Biochemist: How does a binder grip a surface where greasy side chains lie among charges of both signs? That is the problem on Arth_2474, a UPF0102 protein from Arthrobacter, and our binder is a nanobody.

The target: MRAKDLLGRRGEELAAGYLESQGMRIVDRNWRCSEGEIDIVALDGDSLVIAEVKTRKSLAYGHPFEAVGVAKLARLHRLASAWCRDHELRMPCRRVDVVAVLDDGAGQPRVEHLRGVG

The starting nanobody: DVQLVESGGGLVQPGGSLRLSCAASGDTSDIFLMGWYRQAPGKQRELVATILRKGNTRYADSVKGRFTISRDNAKNTVYLQMNSLRPEDTAVYYCNALPINDLGRRRDYWGQGTLVTVSS

Modelled complex:
Amino acid sequence: MRAKDLLGRRGEELAAGYLESQGMRIVDRNWRCSEGEIDIVALDGDSLVIAEVKTRKSLAYGHPFEAVGVAKLARLHRLASAWCRDHELRMPCRRVDVVAVLDDGAGQPRVEHLRGVG
Amino acid sequence: DVQLVESGGGLVQPGGSLRLSCAASGDTSDIFLMGWYRQAPGKQRELVATILRKGNTRYADSVKGRFTISRDNAKNTVYLQMNSLRPEDTAVYYCNALPINDLGRRRDYWGQGTLVTVSS
């Protein structure tokens, strides 16, 4: 297993834990369909949240929301609809969040959470 | 409201097995997710396993391969088969249910817990 794959899996685990600590309920992870993949599906009150996880070793790559372009955001919203259809749910309030996990391997990882990037 | 009643806890030797059950009653038509959490003395409550209405499961790393969650949607009951039990599995196990409805109102429901003790 490559080192970046292990970093990504650890990052998603840390992101899920962080979101739970903020009062959100994780209801699915790594959900896939023909249109793509959702890293984390969560509930925040009445809102369905699609959380995109970005794991980095440093802040050199810029702000987390800058790594999620318009086409990716549109796809994530389509994936949210597909997830809801697959589970026979109607969730009118939906949002995309980004969770940036900074893990340089030396200390405690830092988690930054951007609510509602699109 | 939803009421959750756990059963099946007890004392078991290391390497043994137990099967927990949790029956949901009341307004159960919208239960989307059911699961098990546990809390050992002096520790935070932690996820053990969850199962969606469609059968998708999620397990804590510490129990993968040893525990199996299942649910019977017709009976609104969730089960946790615990095999190869270890002293570290000693905890109060709580049943959890999350309903989702079209109005978007959701809250977690919790049982009162059932004690599992793994000891020689």

Structural biologist: It has to cover the nonpolar parts while suiting the neighboring charges. Every structure and binding outcome here is computed, not measured. Numbering runs sequentially along each chain, without an antibody scheme.

Biochemist: In the first round, would N56D/D108K hurt the binder's grip?

Structural biologist: Yes, predicted binding weakens sharply, with no reliable pose. In CDR3, D108 forms a salt bridge with target R25, which lysine would probably repel. In CDR2, aspartate puts a negative charge near target D28. Either could be responsible.

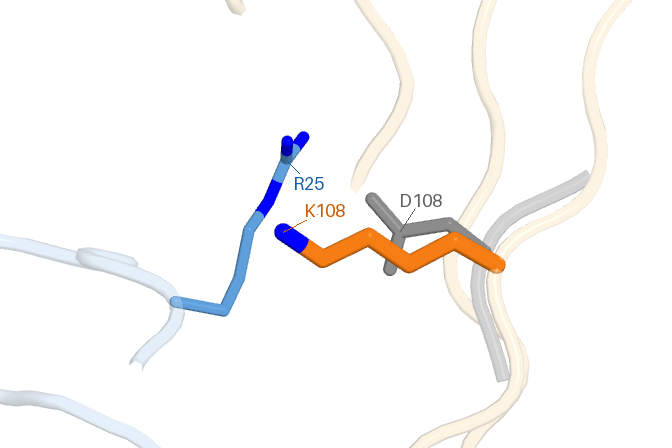
D108K laid onto the earlier pose near target R25, with the old side chain gray, the new one orange and target residues blue. The close-ups each come from a single predicted structure, whose polar contacts are dashed; the text counts only contacts that most of the models share.

Biochemist: Judge R58Y/R106L: does binding drop?

Structural biologist: No, predicted binding climbs greatly, making this the working design. In CDR2, R58 pairs with target E20 but sits near positive R29; tyrosine hydrogen-bonds to E20 and lies against I26 and R29. In CDR3, R106 only grazes the target, whereas leucine rests on L43 and makes a backbone hydrogen bond to D46. This round cannot divide the credit.

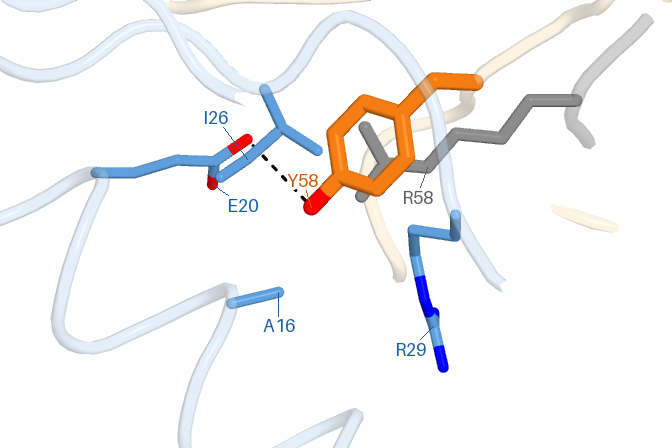
R58Y beside target E20, I26 and R29.

Biochemist: Is binding lower or higher after Y58R alone?

Structural biologist: Lower, in the prediction. Arginine regains the salt bridge to target E20 but loses the ring's packing against E20 and R29. Tyrosine therefore seems to contribute in this setting.

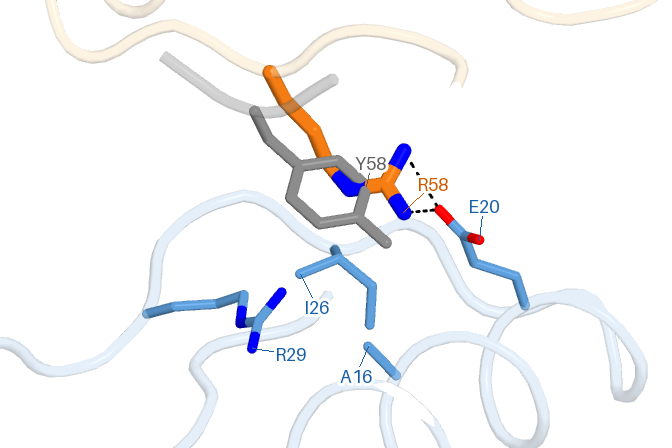
Y58R beside target E20, I26 and R29.

Biochemist: Would swapping the working design for Y58R/I100V improve our hit?

Structural biologist: No, it is a predicted setback. Arginine again displaces the ring, close to target R29. In CDR3, valine keeps isoleucine's contact with target M91 and adds L89, without rescuing the variant.

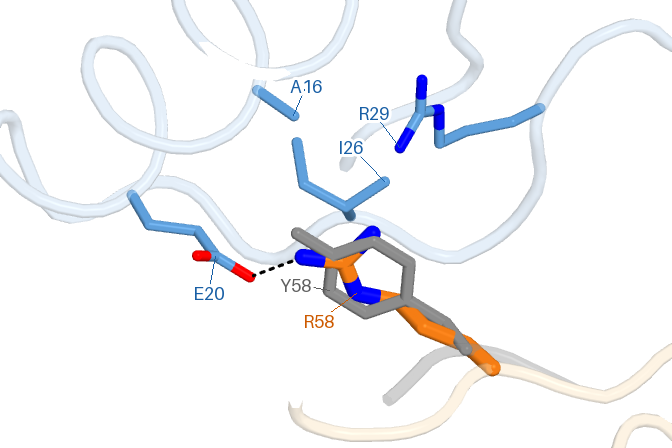
Y58R near target E20, I26 and R29.

Biochemist: Compare L103G with the working design: which binds more tightly?

Structural biologist: The working design is expected to. This CDR3 leucine only brushes target P92, and glycine brushes R90 and P92, so contacts explain little. Glycine may loosen the loop.

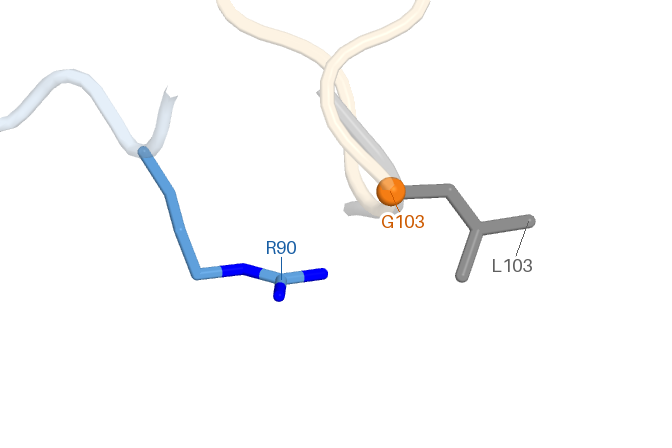
L103G near target R90.

Biochemist: Would N56D/Y58R hurt the grip?

Structural biologist: Yes, predicted binding weakens greatly. N56 hydrogen-bonds to target D28, whereas aspartate confronts it with a like charge. R58 also fails to pair with target E20 here. The loss exceeds that of Y58R alone, which implicates N56D.

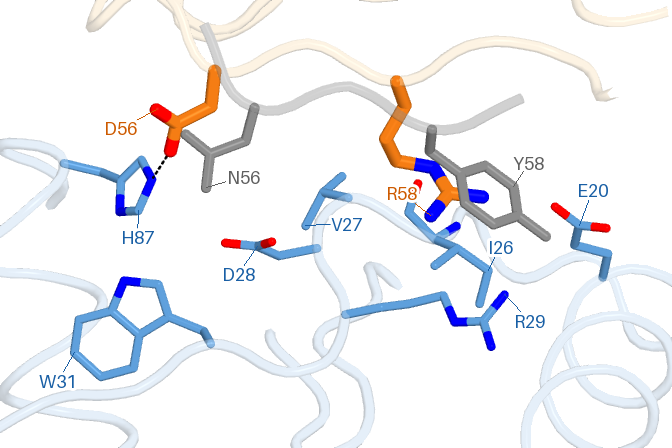
N56D/Y58R near target E20, I26, D28 and R29.

Biochemist: Does binding drop with N96Q?

Structural biologist: Yes, steeply in the model. Both amides make only glancing contact with target R25, so contacts do not explain it. Perhaps the base of CDR3 lacks room for the extra methylene.

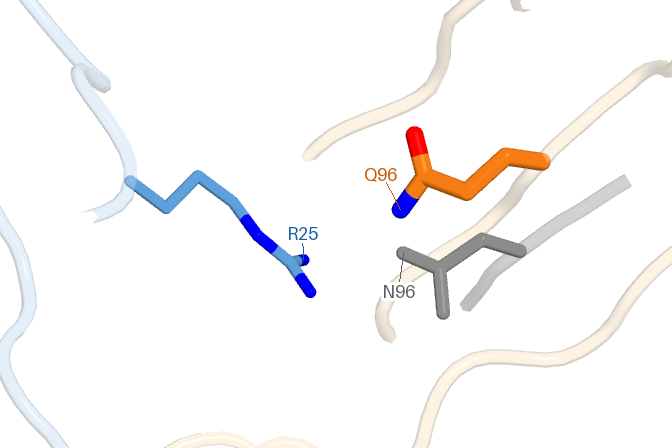
N96Q near target R25.

Biochemist: Is binding lower or higher after L52I/Y58R?

Structural biologist: Higher, by prediction, and this becomes the working design. In CDR2, L52 touches target V27, D28 and H87, while isoleucine keeps only V27. R58 pairs with target E20, and the binder's F32, in CDR1, gains target V27 and W83. Since Y58R alone loses ground, L52I appears to drive the gain, perhaps by letting F32 settle better.

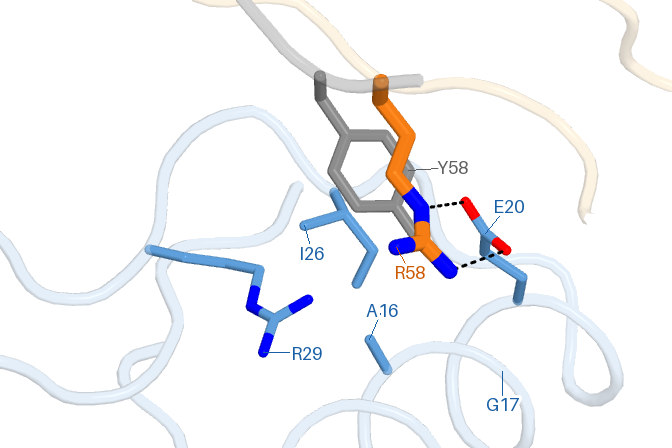
Y58R among target E20, I26 and R29.

Biochemist: Would switching to F32N/G104W improve our hit?

Structural biologist: No, it is a major predicted setback, without a dependable pose. F32 covers target V27, W83 and L89, a nonpolar patch poorly suited to asparagine. Tryptophan may also crowd CDR3 where G104 skims target D46 and R90 through P92. The effects cannot be separated.

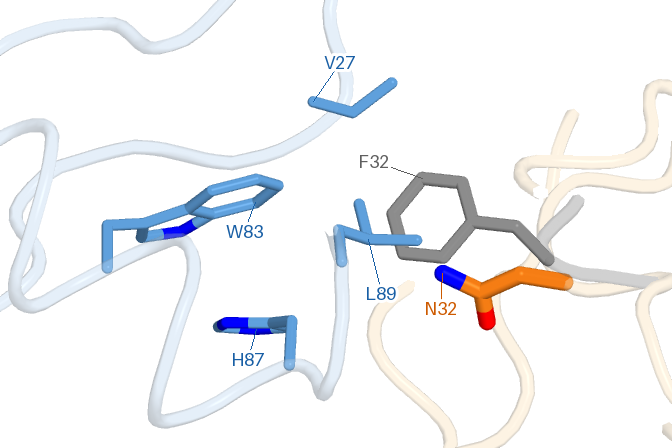
F32N laid onto the earlier pose near target V27, W83, H87 and L89.

Biochemist: Which binds more tightly, L106E/D108W or the working design?

Structural biologist: The working design, by a wide predicted margin; the variant finds no convincing pose. Glutamate would replace leucine's packing against target L43 and M91 with a charge near D46. Tryptophan removes the salt bridge to target R25. Both are plausible liabilities.

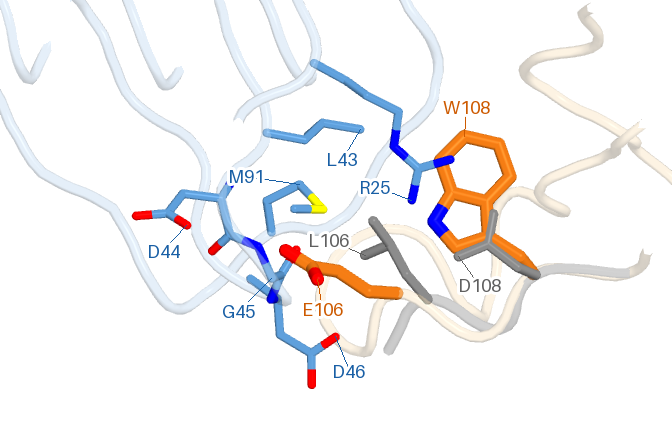
L106E/D108W laid onto the earlier pose near target R25, L43, D46 and M91.

Biochemist: Would R58L/G104A hurt the grip?

Structural biologist: Yes, badly in the prediction. Leucine touches target I26 through R29 but cannot bond to E20, as arginine and tyrosine can. Alanine at 104 grazes only target D46, and the binder's I52, L98 and I100 lose packing. Either mutation might cause that shift.

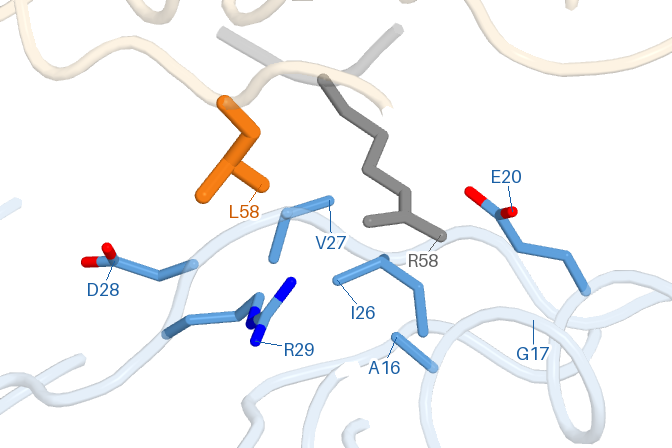
R58L near target E20, I26, V27, D28 and R29.

Biochemist: Judge N101W: does binding drop?

Structural biologist: Yes, the computed drop is large. At this CDR3 position, both residues scarcely reach target R90, and the binder's L106 loses target M91. The bulky ring may disturb the loop, though contacts offer little explanation.

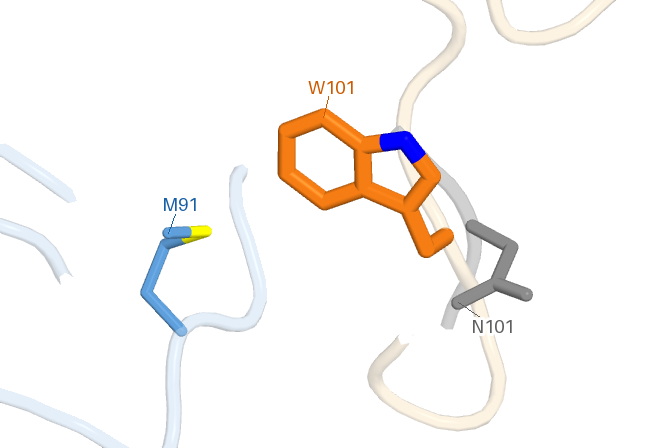
N101W near target M91.

Biochemist: Lower or higher after D102F/G104D?

Structural biologist: Much lower, as modelled. In CDR3, D102 only grazes target R90; phenylalanine reaches M91, but the binder's I100 loses that contact. Aspartate at 104 loses glycine's light contacts and finds no lasting partner. Neither mutation can be blamed alone.

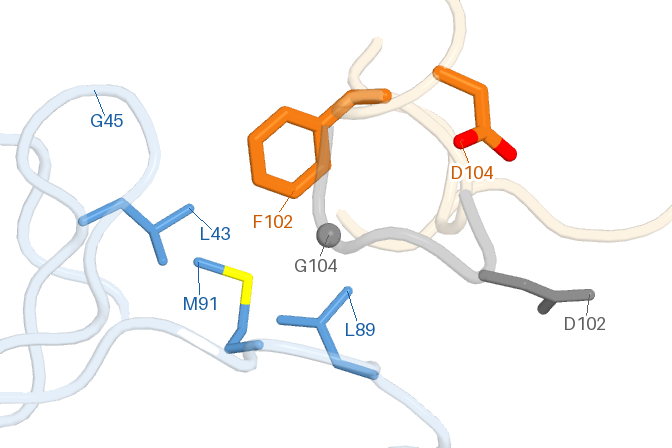
D102F/G104D near target L43, G45, L89 and M91, with the old binder laid onto the new pose.

Biochemist: Would adopting R53T/L103M improve our hit?

Structural biologist: No, it is predicted to be a lateral change, so the working design stays. In CDR2, threonine loses arginine's hydrogen bond to the backbone of target H87. Methionine, like leucine, merely brushes target R90 and P92. That bond seems dispensable, unless methionine compensates.

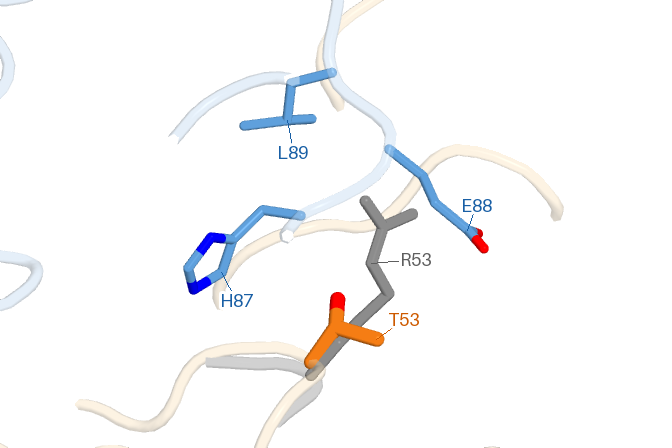
R53T near target H87, E88 and L89.

Biochemist: Compare L106T with the working design: which binds more tightly?

Structural biologist: L106T is predicted to, and it is carried forward. Threonine gives up packing against target L43 and M91, keeps the backbone bond to D46, and adds hydrogen bonds to D46 and the G45 backbone. A small hydroxyl side chain seems well suited to this polar turn.

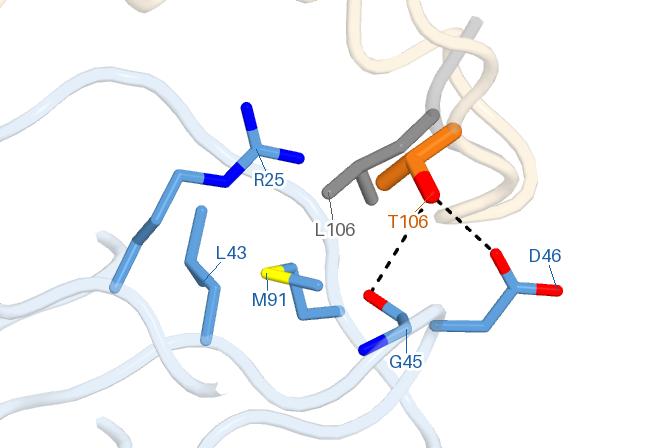
L106T near target L43, G45, D46 and M91.

Biochemist: Would L98D/G104N hurt the grip?

Structural biologist: Yes, predicted binding weakens severely. In CDR3, aspartate trades leucine's packing against target R25 for a salt bridge. Asparagine loses G104's backbone hydrogen bond to target R90, and the binder's T106 loses a bond to D46. Whichever mutation is responsible, the new ion pair does not offset the cost.

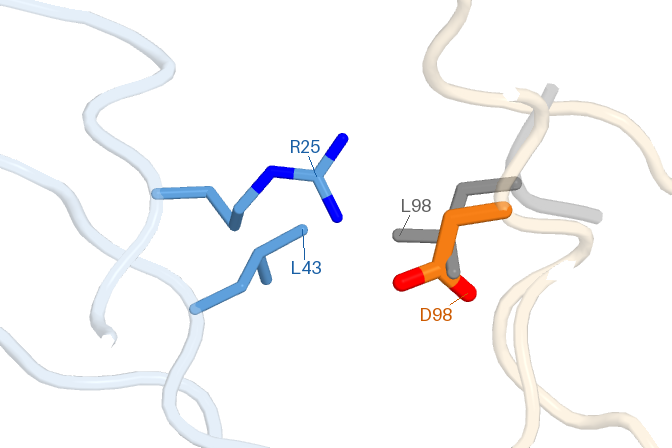
L98D near target R25 and L43.

Biochemist: Which design comes out best overall?

Structural biologist: The one carrying L52I and R106T relative to the start, with arginine back at 58. It is predicted to bind far better than the starting nanobody, with a confidently modelled interface.

Its sequence: DVQLVESGGGLVQPGGSLRLSCAASGDTSDIFLMGWYRQAPGKQRELVATIIRKGNTRYADSVKGRFTISRDNAKNTVYLQMNSLRPEDTAVYYCNALPINDLGRTRDYWGQGTLVTVSS

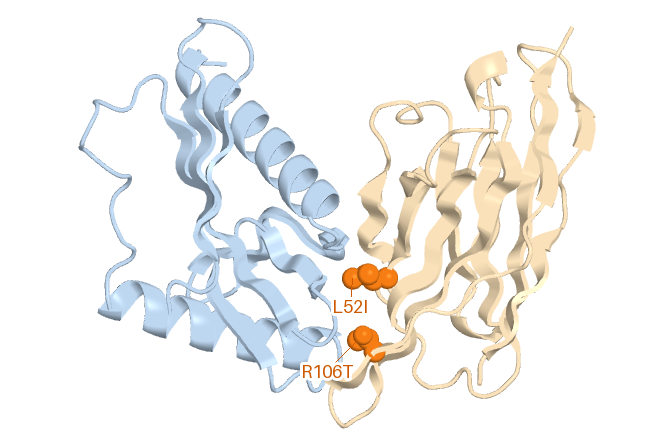
The final complex, with the target pale blue, the binder pale orange and side chains that differ from the start as orange spheres.

Biochemist: What does this target want from a binder?

Structural biologist: The predictions favor a nonpolar center with matched polar edges. The binder's F32 covers target V27, L43, W83, H87 and L89, helped by I52 on V27 and I100 on L89 and M91. Around these, they favor a neutral amide at 56 for target D28, a partner for target E20 at 58, and threonine at 106 for the target's G45–D46 turn. Binder K54 pairs with target D86, while N96, L98 and D108 surround target R25.

They disfavor like charges facing target D28 or R25, glutamine at 96, tryptophan at 101 and glycine at 103. Keeping G104 looks prudent, although every replacement comes with a second mutation. An added salt bridge or a larger side chain does not by itself bring tighter predicted binding.